Nineteen substitutions on a nanobody against a DUF6922 domain-containing protein

The target is a DUF6922 domain-containing protein from the Microgenomates group, and the binder is a nanobody of 112 residues. The effects and structures described here are likely, but they come from a structural model and have not been verified by experiment. Residues are numbered sequentially along each chain shown.

Target sequence: MSIPKFLQTYLASYDLSKMDIQRDKDIIITEILNKGDGKALDWLVKSYKRNEIKEIVSKPVRGSWMRSVLDYWIKVFDLDIPKLVYNKSIINLNPY

Starting nanobody: EVQLVESGGGLVQAGGSLRLSCVASGIKNKDSMIAWYRQPPGNERDWVATIRLGRATYADSVKGRFTVSRDNAKNTLYLQMNSLEPEDTATYYCWDLANFIWGQGTLVTVSS

Structure prediction before any mutation:
């Protein structure tokens, strides 16, 4: 299944032609939950089950999350994420 | 438990205005991602607007005519619909993206 072209905006550093919905769902779900507009979010919930989205949030991708967004979804899914995993998932704006 | 109840639908003449309400109960986070969708008769459900982290986005077909707003004190999302056209005739739904819950819908009919 191909990734719709309109999602390129949210997956700016990726070549959509080389992505797979199932293989790359960690990245796709993470980026859309963080940055997606209503159209992107509509596609997301039609493409993945709630439990798949919950699983990605429960094991948040390193360095990929805005804090406010991750905090929101943790509350929604009632998750308990280890503090080290949580801290490492937050986008680090201080590269040095 | 989360519940969404839409209201404010009805019959309106073309060019008119209507304000829909979506009352949410059981939501734990005031910044929840809630969206408006609509289903025209005999057609698929279409995305209309989303409010996310205080920012609104709109489908091209309603941009400039519809405005979404939120009253956190009342747990209510509003859809202000201006310059209504017959093509806006649909059952309008609110949807809570966080809990994957739909409301029951409210019918809007726009007559010429």
């Amino acid at each position: 299944m191909s990734i719709p072209k309109f999602l390129q905006t949210y997956l700016a550093s990726y070549d959509l032609s080389k992505m797979d919905i199932q293989r790359d769902k960690d990245i796709i779900i993470t980026e859309i939950l963080n940055k997606g507009d209503g159209k992107a979010l509509d596609w997301l919930v039609k493409s993945y089950k709630r439990n798949e989205i919950k699983e990605i949030v429960s094991k948040p991708v390193r360095g990929s999350w805005m804090r406010s967004v991750l905090d929101y979804w943790i509350k929604v899914f009632d998750l308990d994420i280890p503090k080290l995993v949580y801290n490492k998932s937050i986008i680090n704006l201080n590269p040095y | 438990e989360v519940q969404l109840v839409e209201s404010g639908g009805g019959l309106v003449q073309a060019g008119g205005s209507l304000r829909l309400s979506c009352v949410a109960s059981g939501i734990k986070n005031k910044d929840s991602m809630i969206a408006w969708y609509r289903q025209p008769p005999g057609n698929e459900r279409d995305w209309v607007a989303t409010i996310r982290l205080g920012r609104a986005t709109y489908a091209d077909s309603v941009k400039g005519r519809f405005t979404v707003s939120r009253d956190n004190a009342k747990n209510t999302l509003y859809l202000q619909m201006n310059s209504l056209e017959p093509e806006d005739t649909a059952t309008y739904y609110c949807w809570d993206l966080a809990n994957f819950i739909w409301g029951q819908g409210t019918l809007v009919t726009v007559s010429s």

In the starting model, the nanobody sits across several helical segments of the target and the loops beside them. From CDR1, Asn29, Ser32 and Met33 rest on target Tyr72, with Met33 also reaching Leu41 and Trp73. In CDR2, Arg52 hydrogen-bonds to the target backbone at Leu33, Asn34 and Gly36, while Thr50 and Thr57 lie against Gly38 and Asp37. CDR3 supplies a mostly greasy surface: Trp95 against Val45, Leu97 against Leu41, Ala98 against Tyr72 and Val76, and Phe100 against Val45, Arg50 and Ile53. Two framework residues help, with Tyr37 hydrogen-bonding to Asp42 and Trp47 covering Gly38 and Lys39.

Each trial makes one substitution in the incumbent, the best design so far. A substitution is carried forward only if the prediction improves.

Trial 1 changes alanine 98 to methionine. This CDR3 alanine is a small contact against target Tyr72 and Val76. The substitution is predicted to be damaging, and the starting design remains the incumbent. The model does not place the methionine reliably, so its contacts can't be read; a likely reason is that the longer side chain is too big for the space alanine fills.

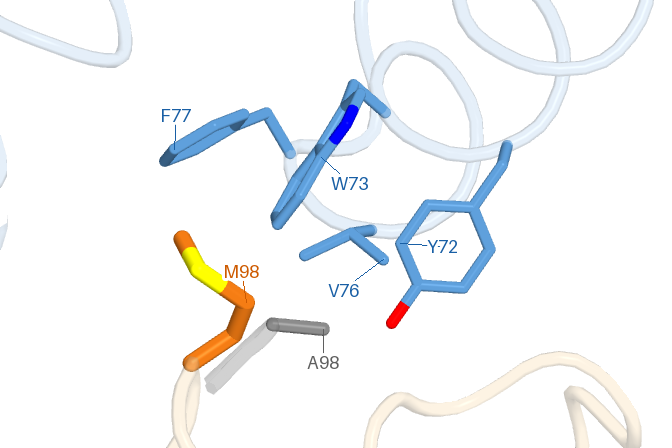
Alanine 98 to methionine, with the old side chain in gray, the new one in orange and target residues Tyr72, Trp73, Val76 and Phe77 in blue. These views use one predicted model apiece and draw its polar contacts as dashes; a bond that most other predictions lack is treated as absent in the text.

Trial 2 changes asparagine 29 to aspartate. In CDR1, the asparagine lies against target Tyr72. The swap is predicted to be tolerated, with no real change, so it is not carried forward. Aspartate forms a salt bridge with target Lys75, as opposite charges can, but the gain may simply offset the lost contact with Tyr72.

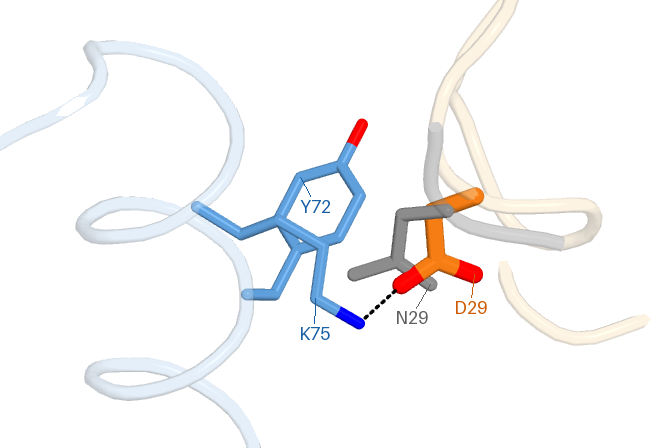
Asparagine 29 to aspartate, beside target residues Tyr72 and Lys75.

Trial 3 returns to alanine 98, this time replacing it with valine. The starting point is the same small contact with target Tyr72 and Val76. The modelled interaction gets weaker, and the incumbent stands. Valine has no dependable placement in the model either. It is much smaller than methionine, which suggests that even modest extra bulk is unwelcome here.

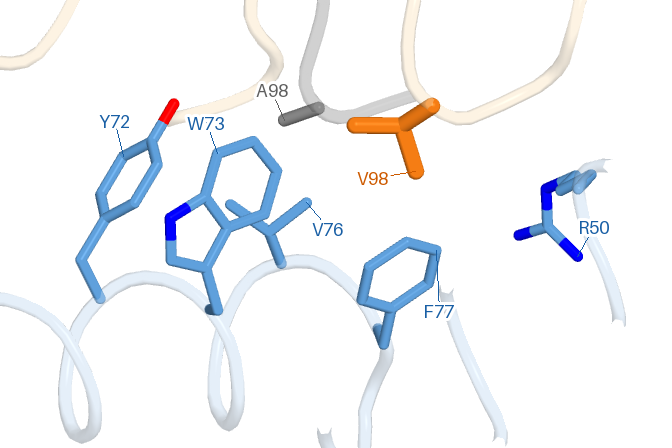
Alanine 98 to valine, near target residues Arg50, Tyr72, Trp73, Val76 and Phe77.

Trial 4 changes methionine 33 to alanine. The methionine packs against target Leu41, Tyr72 and Trp73, and its backbone hydrogen-bonds to Tyr72. Despite all that contact, the substitution is expected to make little difference, and methionine stays. Alanine shows no lasting contact with the target, so the methionine side chain seems to add less than its list of neighbors implies.

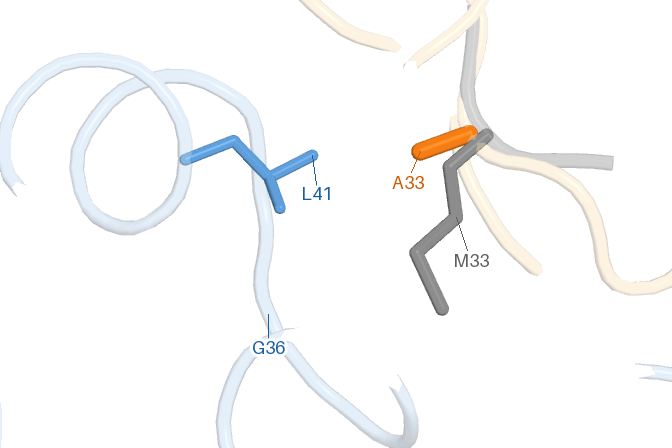
Methionine 33 to alanine, with target residues Gly36 and Leu41.

Trial 5 changes threonine 50 to valine. This CDR2 threonine sits against target Gly38. The substitution is predicted to be neutral, and the incumbent is unchanged. Valine touches Gly38 only lightly. The two side chains are similar in size, and threonine's hydroxyl made no listed hydrogen bond to the target, so there was little to lose.

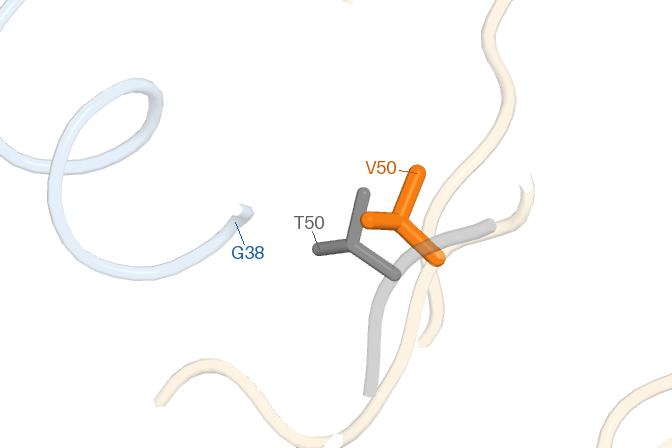
Threonine 50 to valine, beside target residue Gly38.

Trial 6 changes asparagine 29 to lysine, the opposite charge to the one tried in trial 2. Again the old residue rests on target Tyr72. The complex is predicted to be about as stable as before, and asparagine is kept. The lysine's position is uncertain in the model. Since neither charge shifts the prediction, this edge of CDR1 appears forgiving.

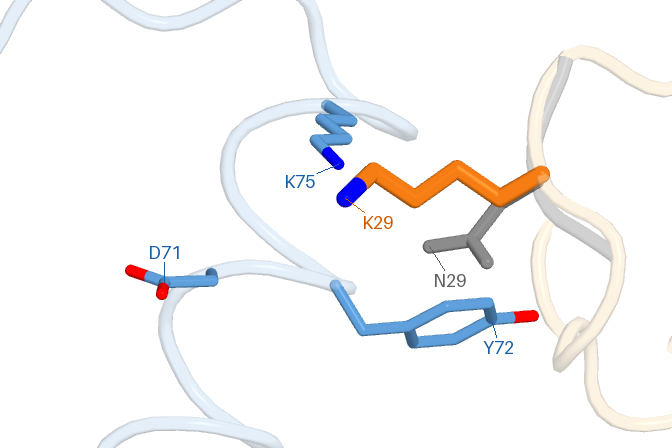
Asparagine 29 to lysine, near target residues Asp71, Tyr72 and Lys75.

Trial 7 changes phenylalanine 100 to leucine. The phenylalanine, in CDR3, packs against target Val45, Arg50 and Ile53. This change is predicted to destabilize the complex, and it is dropped. No trustworthy position emerges for the leucine. It is still hydrophobic, so the likely loss is the broad, flat aromatic ring.

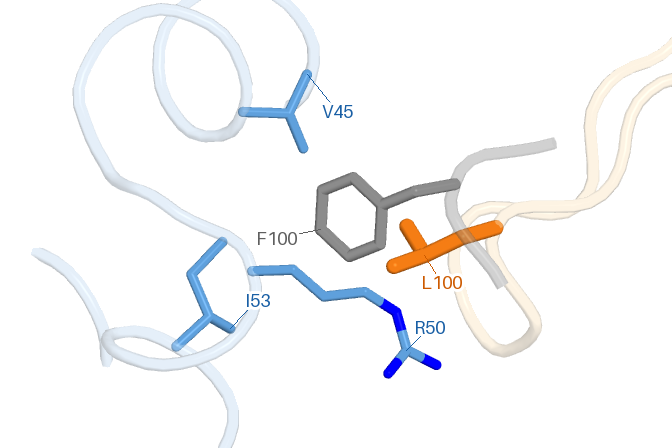
Phenylalanine 100 to leucine, with target residues Val45, Arg50 and Ile53.

Trial 8 changes leucine 97 to glycine. The leucine's partner on the target is Leu41, a purely hydrophobic pairing. The substitution is expected to hurt, and leucine remains. The model is unsure where the altered loop sits, but glycine has no side chain to replace the lost hydrophobic contact.

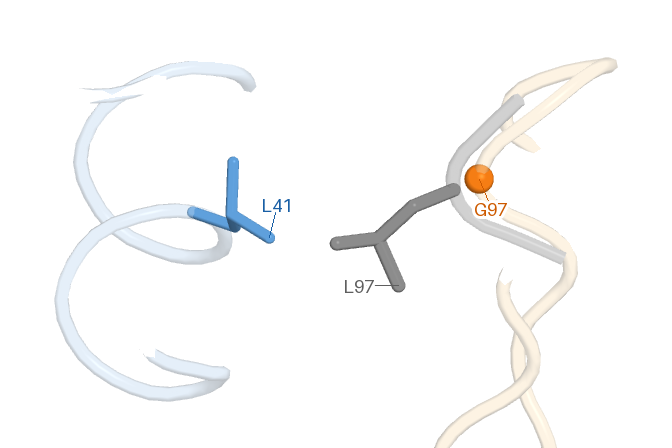
Leucine 97 to glycine, beside target residue Leu41.

Trial 9 changes arginine 52 to histidine. The arginine's side chain hydrogen-bonds to the target backbone at Leu33, Asn34 and Gly36. The prediction barely moves, so arginine stays. Histidine gives up those hydrogen bonds and packs against Leu41, Tyr72 and Trp73 instead. Its aromatic ring probably suits these neighbors, making this an even trade.

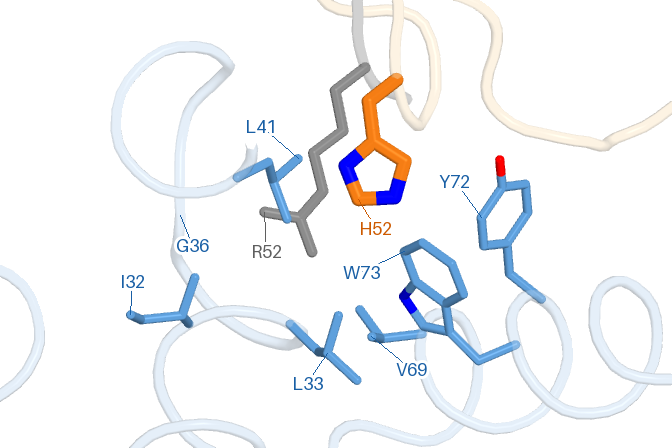
Arginine 52 to histidine, among target residues Ile32, Leu33, Gly36, Leu41, Val69, Tyr72 and Trp73.

Trial 10 changes alanine 98 to leucine, once more starting from the contact with target Tyr72 and Val76. The substitution is predicted to weaken binding, and the incumbent holds. The leucine cannot be placed with confidence. As with methionine and valine, excess size is the simplest explanation.

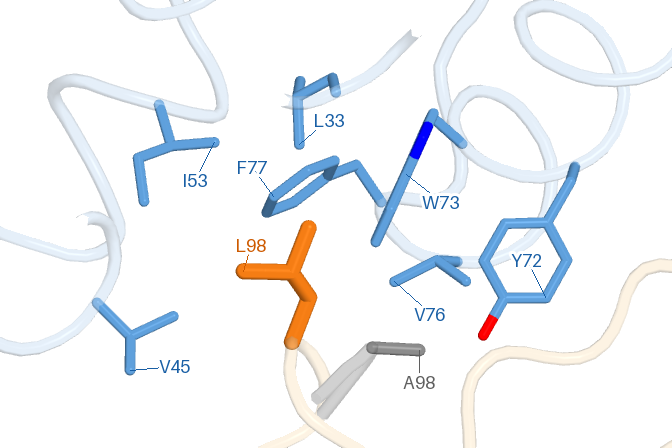
Alanine 98 to leucine, near target residues Leu33, Val45, Ile53, Tyr72, Trp73, Val76 and Phe77.

Trial 11 changes asparagine 99 to serine. This CDR3 asparagine makes only glancing contact with target Arg50 and Val76. The change is predicted to be advantageous, and the design with serine 99 becomes the incumbent. The contacts do not explain why: serine merely grazes Arg50, and arginine 52 loses its hydrogen bond to the backbone of Leu33.

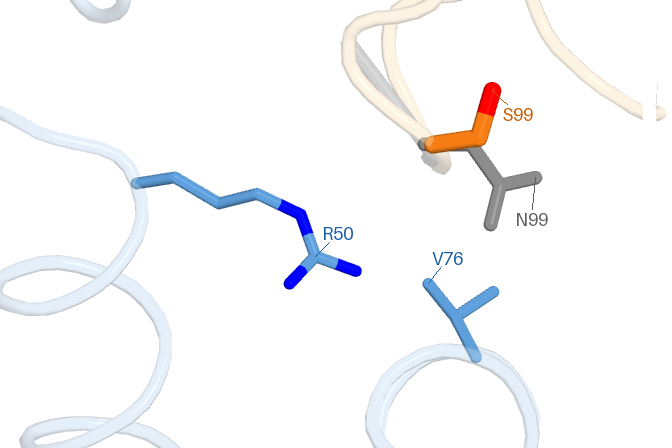
Asparagine 99 to serine, beside target residues Arg50 and Val76.

Trial 12 changes phenylalanine 100 to isoleucine. In the new incumbent, the phenylalanine packs on target Val45 and Arg50. The modelled interaction weakens, and phenylalanine is retained. Isoleucine keeps Arg50 but loses Val45. Arginine 52 regains its hydrogen bond to the Leu33 backbone and threonine 57 packs on Asp37, yet neither makes up the difference. Like leucine, isoleucine lacks an aromatic ring.

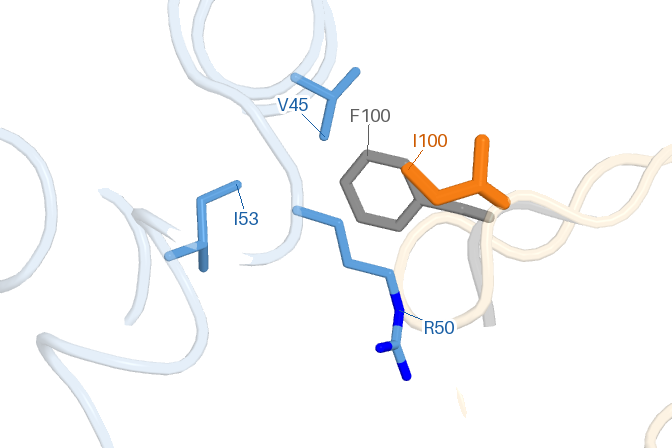
Phenylalanine 100 to isoleucine, with target residues Val45, Arg50 and Ile53.

Trial 13 changes leucine 97 to tryptophan. The leucine now packs on target Trp73. The larger residue is predicted to be tolerated but brings no clear gain, so leucine continues. Tryptophan spreads over Leu41, Val45 and Trp73, and arginine 52 also picks up contacts. More contact does not translate into a better prediction here, and the model gives no clear reason.

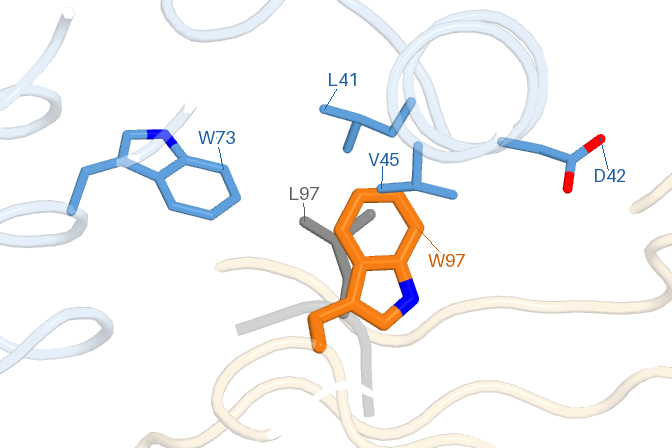
Leucine 97 to tryptophan, near target residues Leu41, Asp42, Val45 and Trp73.

Trial 14 changes threonine 57 to aspartate. The threonine's side chain hydrogen-bonds to the backbone of target Gly38, close to the acidic Asp37. The substitution is predicted to stabilize the complex by a large margin, and aspartate 57 is carried forward. It keeps the hydrogen bond and packs on Asp37 and Gly38, although two negative charges now sit close together. Elsewhere, lysine 28 forms a salt bridge with target Asp78, which may contribute; the contacts at position 57 alone do not account for so large a gain.

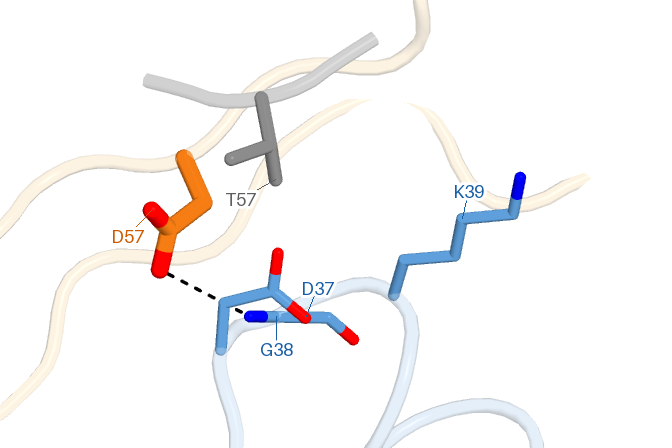
Threonine 57 to aspartate, beside target residues Asp37, Gly38 and Lys39.

Trial 15 changes leucine 53 to glycine. In CDR2, the leucine packs against target Tyr72. The effect is predicted to be severely damaging, and leucine stays. Glycine holds no steady contact, and nearby asparagine 29, arginine 52 and leucine 97 each lose a contact too. Removing a hydrophobic side chain from an aromatic neighbor is a plausible cause.

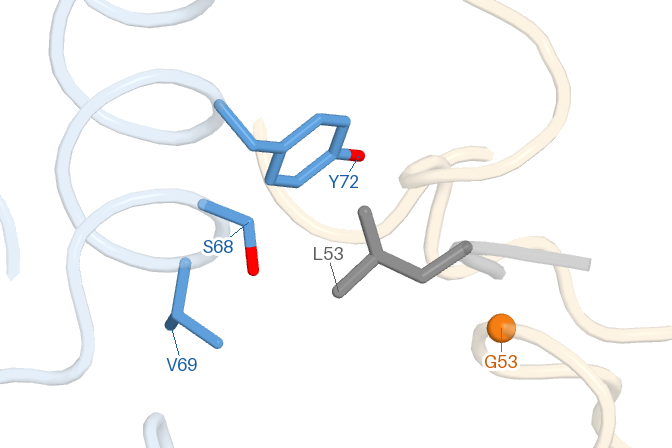
Leucine 53 to glycine, with target residues Ser68, Val69 and Tyr72.

Trial 16 changes arginine 52 to tyrosine. The arginine now hydrogen-bonds to the backbone of target Gly36 and packs on Tyr72 and Trp73. The substitution is expected to help, and tyrosine 52 joins the incumbent. Its side chain hydrogen-bonds to the Leu33 backbone and to Trp73, while packing on Leu41, Tyr72 and Trp73. Tyrosine plausibly suits the site because it combines an aromatic ring with a polar group.

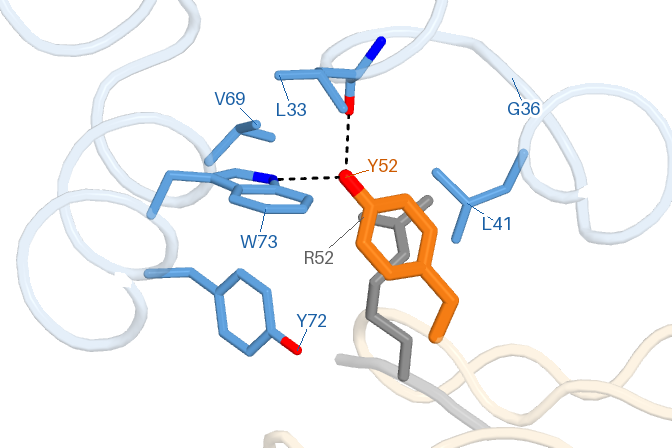
Arginine 52 to tyrosine, among target residues Leu33, Gly36, Leu41, Val69, Tyr72 and Trp73.

Trial 17 changes leucine 97 to phenylalanine. The leucine packs on target Tyr72 and Trp73. The complex is predicted to become less stable, and leucine is kept. Phenylalanine does reach Leu41, Val45 and Trp73, but aspartate 31 loses its packing on Tyr72 and threonine 50 its packing on Gly38. The new ring may disturb its surroundings, though the contacts do not settle the matter.

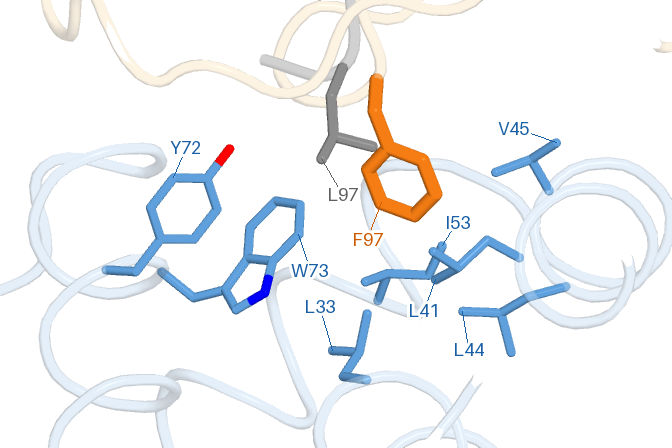
Leucine 97 to phenylalanine, near target residues Leu33, Leu41, Leu44, Val45, Ile53, Tyr72 and Trp73.

Trial 18 changes methionine 33 to alanine, repeating the substitution of trial 4 in a different setting. Methionine 33 no longer has any lasting contact with the target. This time the change is predicted to be beneficial, and alanine 33 is carried forward. Alanine packs on Trp73, and its backbone hydrogen-bonds to Tyr72. Tyrosine 52 shifts its hydrogen bonds to the backbone of Gly36 and Gly38. The smaller side chain may leave more room for this arrangement.

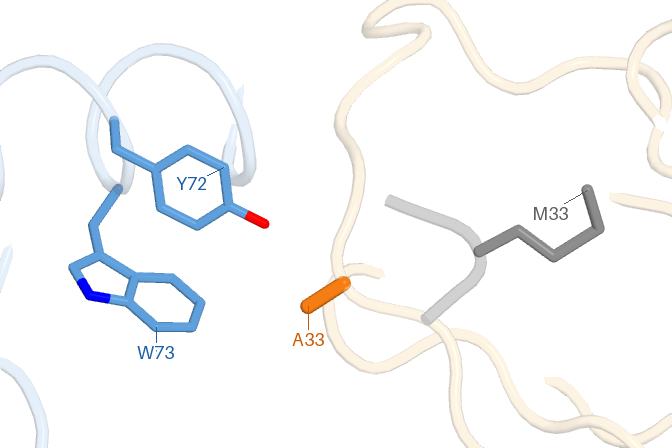
Methionine 33 to alanine, beside target residues Tyr72 and Trp73.

Trial 19 changes phenylalanine 100 to tyrosine. The phenylalanine packs on target Val45, Lys49, Arg50 and Ile53. The prediction stays level, so phenylalanine remains. Tyrosine's side chain gains hydrogen bonds to the backbone of Val45 and Tyr48 but loses the packing on Ile53. The ring is preserved, and the added polarity seems to give about as much as it takes.

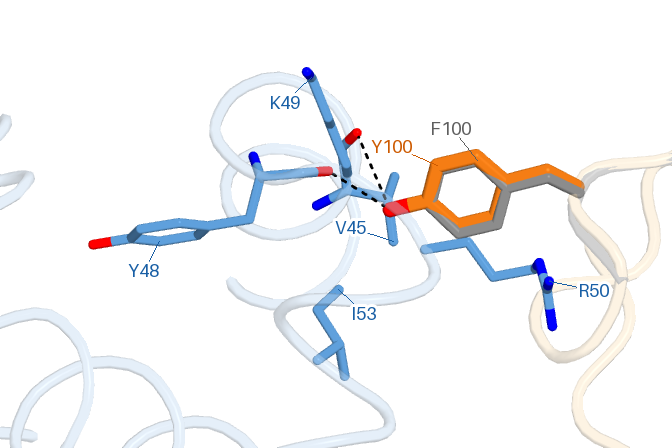
Phenylalanine 100 to tyrosine, with target residues Val45, Tyr48, Lys49, Arg50 and Ile53.

The overall best is therefore the design from trial 18, which carries serine 99, aspartate 57, tyrosine 52 and alanine 33. It is predicted to be far better than the starting nanobody.

Final nanobody: EVQLVESGGGLVQAGGSLRLSCVASGIKNKDSAIAWYRQPPGNERDWVATIYLGRADYADSVKGRFTVSRDNAKNTLYLQMNSLEPEDTATYYCWDLASFIWGQGTLVTVSS

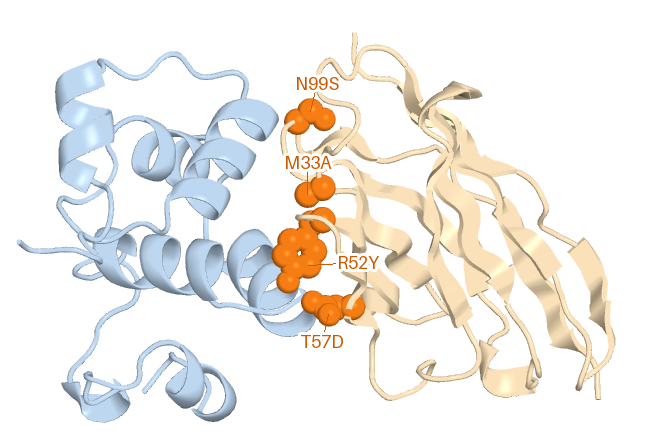
The whole final complex, with the target in pale blue, the binder in pale orange and the side chains that differ from the start as orange spheres.

What does this target want from a binder? The predictions favor a hydrophobic and aromatic surface against its helices, with polar groups where the backbone near Gly36 and Gly38 is exposed.

In CDR3, position 100 needs an aromatic ring: phenylalanine and tyrosine perform alike, while leucine and isoleucine are both worse. Position 98 should stay small, since valine, leucine and methionine all hurt. Position 97 calls for a hydrophobic side chain, but not just any: leucine and tryptophan hold up, while glycine and phenylalanine do not. Serine is preferred to asparagine at 99, for reasons the contacts leave open.

In CDR2, leucine 53 should not be reduced to glycine. Position 52 suits tyrosine, which can pack on Tyr72 and Trp73 while hydrogen-bonding to the backbone; histidine, tested in the starting design, only matched arginine. Aspartate at 57 brings the largest predicted gain, even beside the target's Asp37, so a nearby like charge is not automatically a reason to reject a residue. Position 50 accepts valine as readily as threonine.

In CDR1, position 29 tolerates either charge. Alanine at 33 is neutral in the starting design but helpful after the changes at 99, 57 and 52; which of these matters is not isolated. A substitution that makes no difference early can be worth trying again once its surroundings have changed.